Mutating a nanobody against an HxlR family regulator

The target is an HxlR family transcriptional regulator from an unclassified Bradyrhizobium, or possibly one domain of it: MMRVTDFIRILVALRDGGEVVWQSNWDAPDGGVCSASHRSGLQRAVRFEDITRCVVAGLIVPSHGFEDGIRFRHEYRLTAAGINAAKHLRVTLARALATKSRITNS

The starting binder is a nanobody of 124 residues: QVQLVESGGGLVQAGGSLRLSCAASRRISDIDTVAWFRQAPGKEREFVAKIKISDGKTTYGDSVKGRFTISRDNAEYLVYLQMDSLKPEDTAVYYCAAFLIERSEDYYTIRFYWGQGTQVTVSS

The site has two parts. Target W26 lies in a loop, surrounded by binder T33, A35, F37, A97, F99, F112 and W114, with target E67 and I70 meeting the binder nearby. A helical surface carrying target F48, E49, T52, R53 and V56 faces the nanobody's CDR3 loop. Residues are numbered sequentially along each chain, without an antibody scheme.

All structures and binding outcomes here are computed, not measured. Each trial mutates the reference, meaning the best design so far.

Trial 1. T to D at position 109 makes the modelled interface deteriorate sharply. Binder T109 in CDR3 packs against target E49, whereas the variant has no reliable pose. Placing one negative charge beside another is the likely problem.

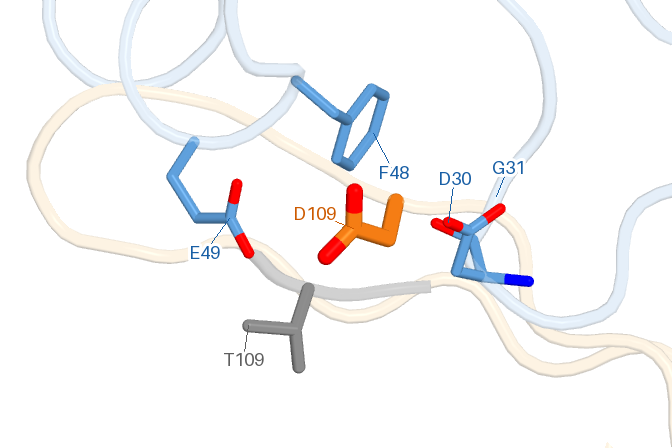
T to D at position 109, overlaid on the earlier pose near target F48 and E49, with the old side chain gray, the new one orange and target residues blue. These views use one predicted model apiece and draw its polar contacts as dashes; only those that persist from model to model count as bonds in the text.

Trial 2. With Y to Q at position 108, the modelled interface deteriorates badly. Binder Y108 rests on target T52 and V56 and makes a backbone hydrogen bond to T52. Glutamine gives no dependable pose, perhaps because a flexible polar chain cannot cover the helix as a ring does.

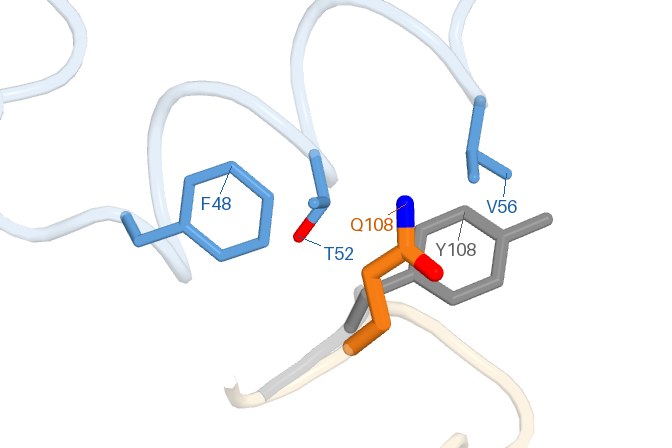
Y to Q at position 108, with target F48, T52 and V56.

Trial 3. This trial combines F to L at position 99 with Y to D at position 108, and the modelled interface deteriorates steeply. The original rings touch target W26 and the T52/V56 patch, respectively. The variant's placement is uncertain, and either mutation could be responsible.

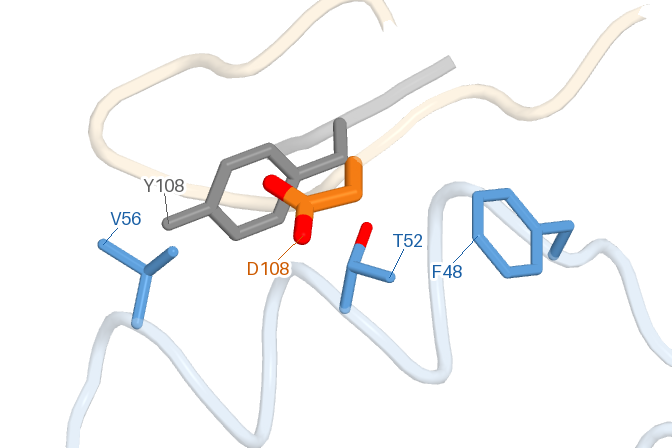
Y to D at position 108, overlaid on the earlier pose beside target F48, T52 and V56.

Trial 4. The modelled interface deteriorates with F to Y at position 112. Binder F112 sits against target W26, G31 and F72, but tyrosine cannot be placed with confidence. Its added hydroxyl may lack room among these neighbours.

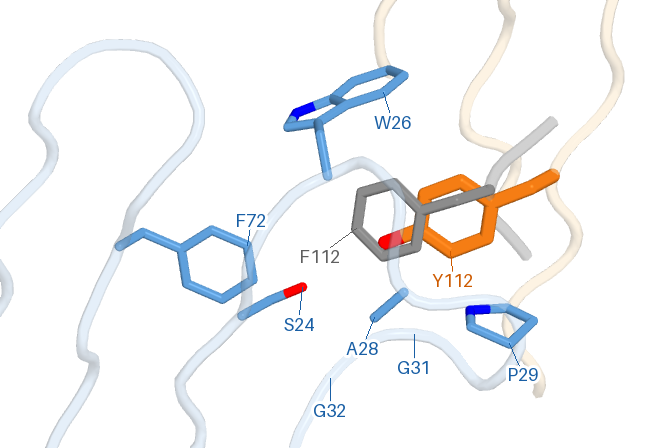
F to Y at position 112, among target W26, P29, G31 and F72.

Trial 5. A to I at position 35 causes a large deterioration of the modelled interface. Binder A35 in CDR1 touches target W26 with only a methyl group. No convincing pose emerges with isoleucine, which probably takes up space the tryptophan needs.

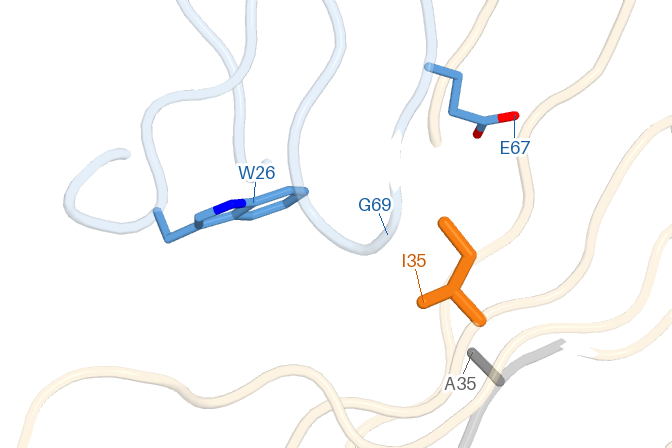
A to I at position 35, near target W26, E67 and G69.

Trial 6. After E to P at position 105, the modelled interface improves. Both side chains only graze target V56, but binder Y108 gains a contact with target F48. Proline restricts the backbone and may steady CDR3, and removing a negative charge could also matter. This variant becomes the reference.

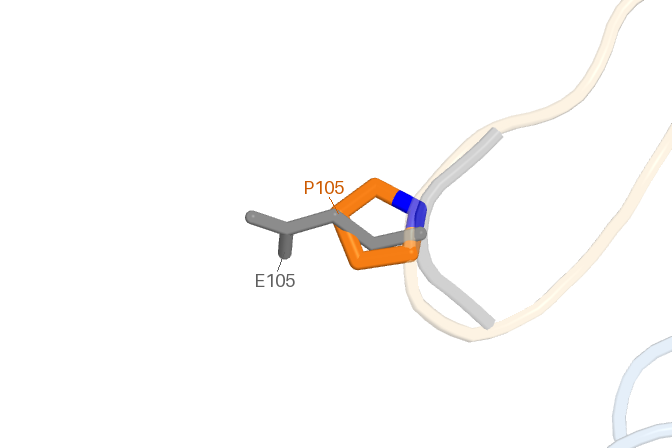
E to P at position 105, with no target residue close enough to draw.

Trial 7. Pairing F to L at position 99 with Y to E at position 108 makes the modelled interface deteriorate severely. In the reference, binder F99 meets target W26 and binder Y108 covers target F48, T52 and V56. The variant has no trustworthy pose. A charge seems ill suited to that largely nonpolar patch, though the leucine may contribute.

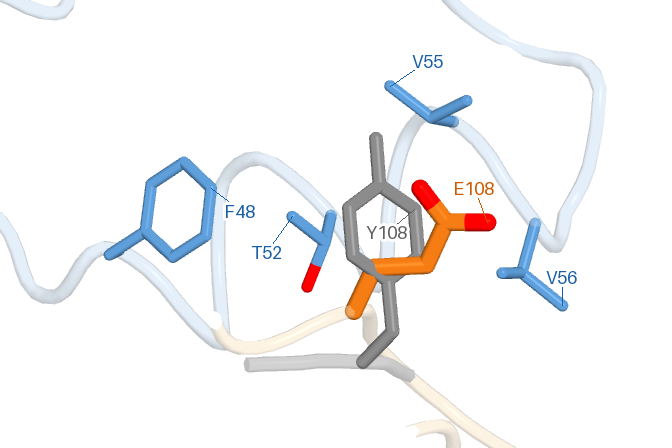
Y to E at position 108, overlaid on the earlier pose beside target F48, T52, V55 and V56.

Trial 8. F to W at position 112 makes the modelled interface deteriorate heavily. Phenylalanine lies against target W26 and F72, while tryptophan leaves the pose unresolved. Together with the tyrosine result, this suggests little room for anything larger than phenylalanine.

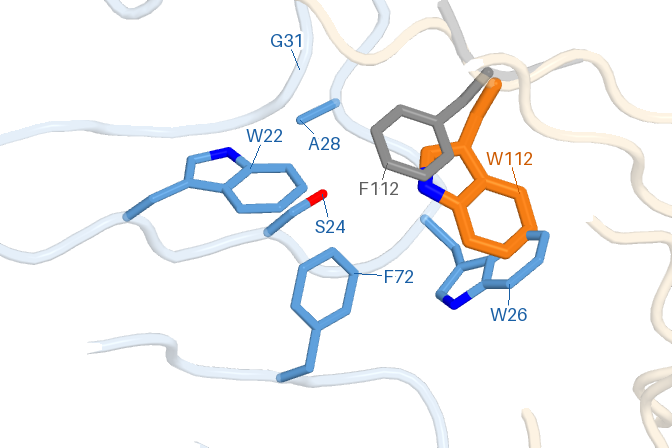
F to W at position 112, overlaid on the earlier pose near target W22, W26 and F72.

Trial 9. With I to L at position 28 and I to Y at position 110, the modelled interface improves. Position 28 in CDR1 makes no lasting target contact either way. Position 110 touches target W22 and F48 before and after, and a ring may fit these aromatic partners better. The effects cannot be separated, and both mutations enter the reference.

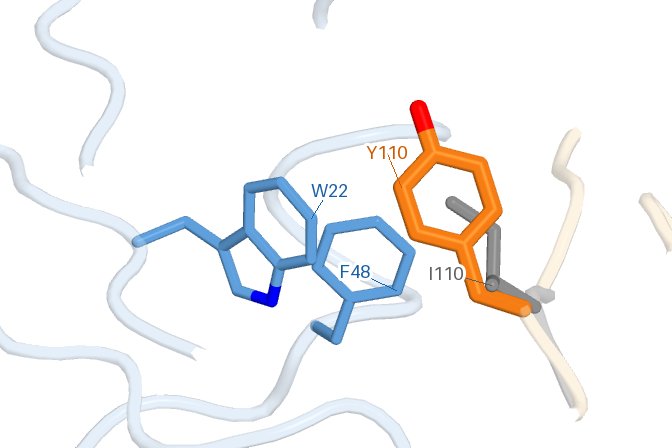
I to Y at position 110, beside target W22 and F48.

Trial 10. The modelled interface deteriorates sharply with K to E at position 50. Binder K50 in CDR2 forms a salt bridge with target E67, and the variant has no credible pose. Reversing the charge presumably turns attraction into repulsion.

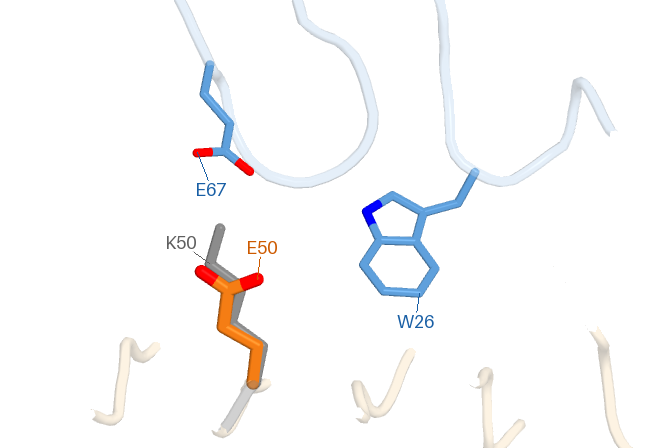
K to E at position 50, overlaid on the earlier pose near target W26 and E67.

Trial 11. Y to L at position 110 comes with F to Q at position 112, and the modelled interface deteriorates greatly. Binder Y110 meets target W22 and F48, while binder F112 meets target W26 and F72. Without either ring, the nanobody cannot be reliably placed. Losing both together may leave these aromatic residues poorly covered.

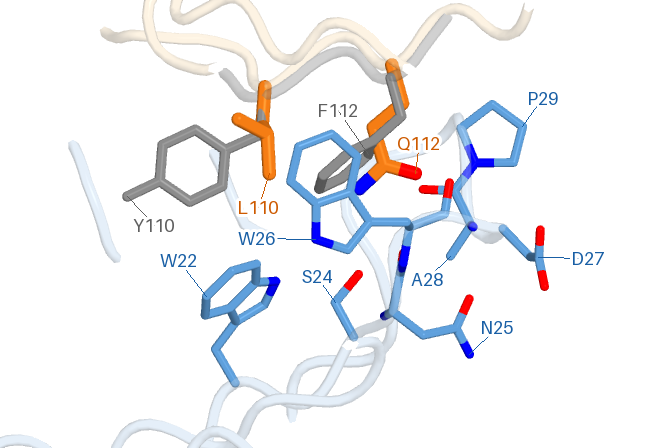
Y to L at position 110 and F to Q at position 112, overlaid on the earlier pose near target W22, W26 and P29.

Trial 12. F to Y at position 99 leaves the modelled interface about level. Either ring packs against target W26, while binder Y108 trades target F48 for V55. The hydroxyl appears tolerated but brings no clear benefit, so the reference keeps phenylalanine.

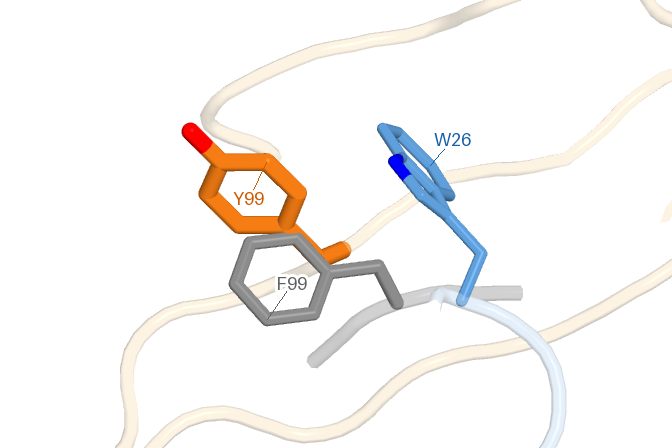
F to Y at position 99, beside target W26.

Trial 13. With F to M at position 99, the modelled interface improves. Methionine keeps the contact with target W26. Binder F47 and K50 gain packing against target E67, and F47 exchanges packing on target G69 for a hydrogen bond between their backbones. Binder Y108 loses target F48. A flexible nonpolar chain may let the nanobody settle more snugly around W26. This is the new reference.

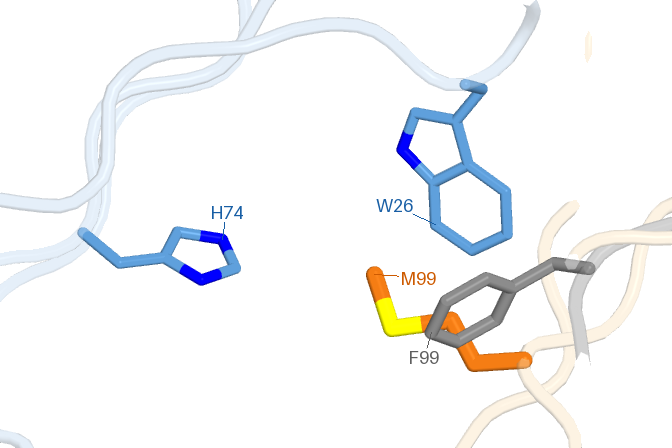
F to M at position 99, with target W26 and H74.

Trial 14. Y to G at position 107 makes the modelled interface deteriorate. Tyrosine lies against target E49 and R53, whereas glycine only brushes E49. Binder D106 loses its salt bridge to R53, and binder Y108 loses its hydrogen bond to target T52 and its contact with V55. New contacts, from binder K50 to target H74 and binder I101 to target F48, do not compensate. The ring probably helps hold its neighbours against the helix.

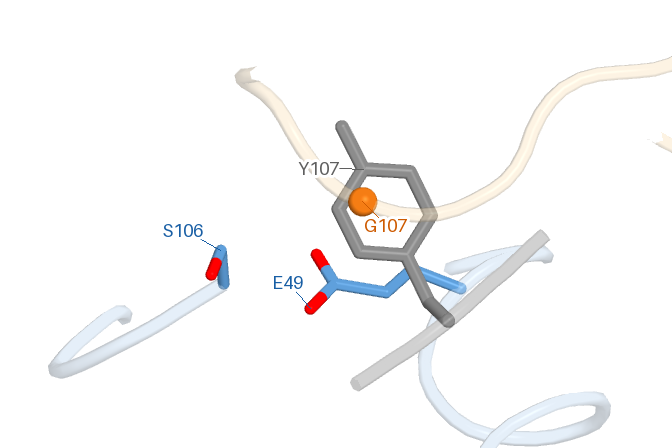
Y to G at position 107, with the old binder overlaid on the new pose near target E49 and S106.

Trial 15. Y to M at position 108 brings a large deterioration of the modelled interface. Methionine retains the backbone hydrogen bond to target T52 and the packing on T52, V55 and V56, although binder T109 loses target E49. The contacts hardly explain so large a drop. Tyrosine's broad, rigid shape may matter more than simply being hydrophobic.

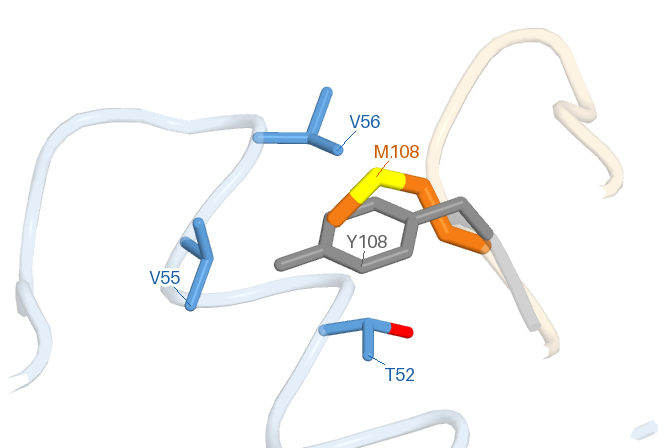
Y to M at position 108, against target T52, V55 and V56.

Trial 16. When A to M at position 35 joins M to V at position 99, the modelled interface deteriorates steeply. Both original residues touch target W26, and the variant finds no secure pose. Crowding at 35 would agree with trial 5, but the shorter, branched valine could also be at fault.

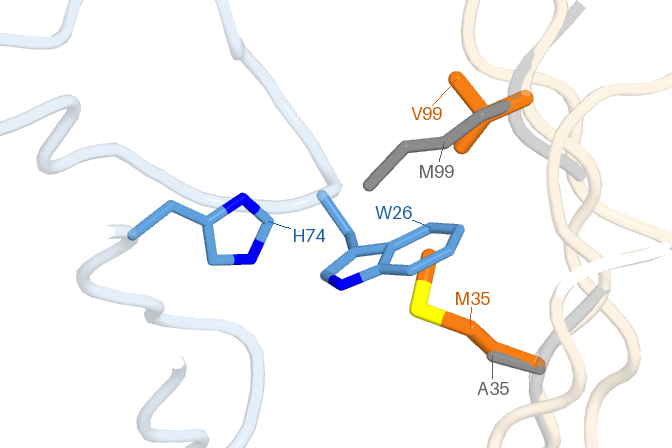
A to M at position 35 and M to V at position 99, overlaid on the earlier pose near target W26 and H74.

Trial 17. With Y to T at position 107 and Y to W at position 110, the modelled interface deteriorates badly. Tryptophan keeps target W22 and F48, but threonine gives up target R53 and scarcely reaches E49. The salt bridge from binder D106 to R53 disappears, as does the contact from binder T109 to E49. This echoes trial 14, though the bulkier tryptophan may share the blame.

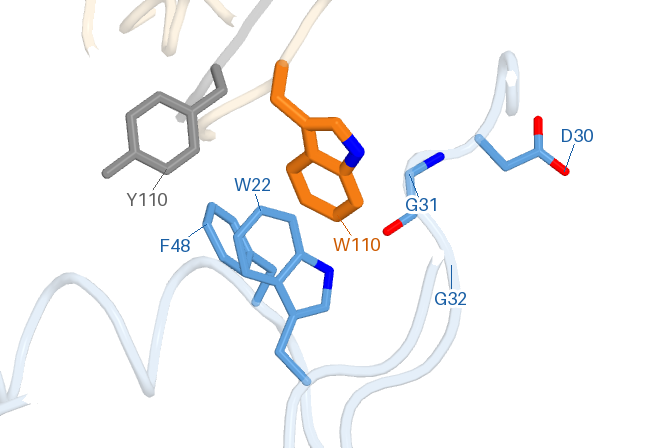
Y to W at position 110, near target W22, G31 and F48.

Trial 18. Y to F at position 107 and F to T at position 112 leave the modelled interface essentially unchanged. Phenylalanine preserves packing on target E49 and R53, suggesting the hydroxyl is dispensable. Threonine gives up target W22, P29 and F72, but still touches W26 and hydrogen bonds to its backbone, while binder W114 loses its own bond there. Binder M99 and Y110 pick up P29, and binder T109 loses E49. Gains and losses may cancel, and the reference stands.

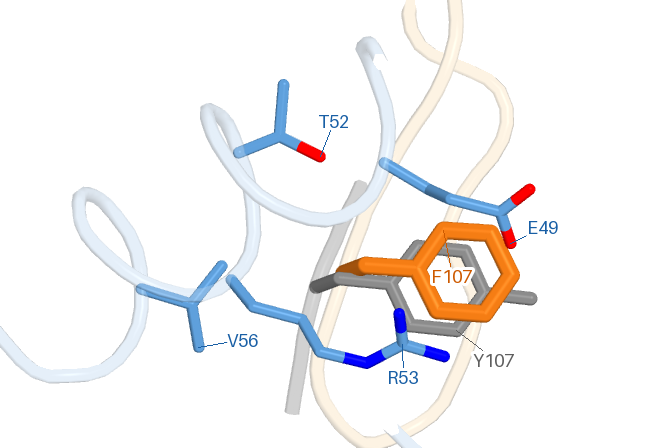
Y to F at position 107, with target E49, T52, R53 and V56.

Trial 19. A to V at position 35 together with D to Y at position 106 makes the modelled interface deteriorate sharply. Binder A35 touches target W26 and binder D106 pairs with target R53, while the variant's pose is uncertain. Crowding the tryptophan and removing the acidic partner are both plausible causes.

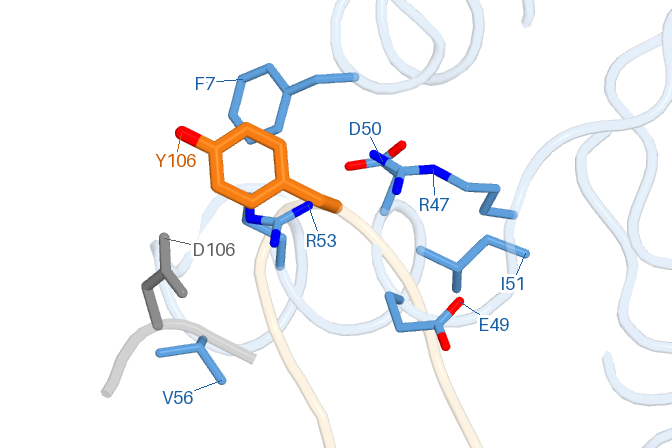
D to Y at position 106, overlaid on the earlier pose near target E49, D50 and R53.

The best design comes from trial 13. It carries I to L at position 28, F to M at position 99, E to P at position 105 and I to Y at position 110. Its modelled interface is confidently placed and greatly improved over the start.

Its sequence is: QVQLVESGGGLVQAGGSLRLSCAASRRLSDIDTVAWFRQAPGKEREFVAKIKISDGKTTYGDSVKGRFTISRDNAEYLVYLQMDSLKPEDTAVYYCAAMLIERSPDYYTYRFYWGQGTQVTVSS

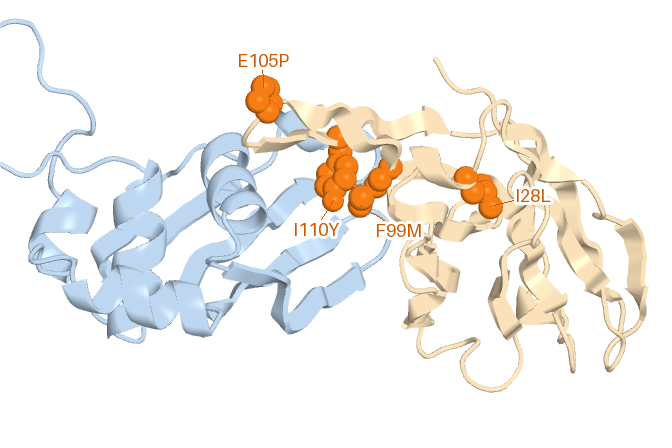
The final complex, with the target pale blue, the binder pale orange and side chains that differ from the start as orange spheres.

The predictions favor a close, mostly nonpolar enclosure for target W26, with a small alanine at binder position 35, methionine at 99, and framework F37 and W114 alongside. Phenylalanine suits position 112. Larger rings fare worse there, while threonine is tolerated in one combination.

Along the target helix, they favor tyrosine at binder position 108 over T52, V55 and V56, and an aromatic ring at 107 against E49 and R53. Proline at 105 helps with almost no direct contact. Tyrosine at 110 fits target W22 and F48, though its gain is seen only alongside leucine at 28.

They also favor complementary charges: binder K50 opposite target E67 and, on less direct evidence, binder D106 opposite target R53. The changes to avoid are acids at 50 or 109, extra bulk at 35 or 112, and losing the rings at 107 or 108.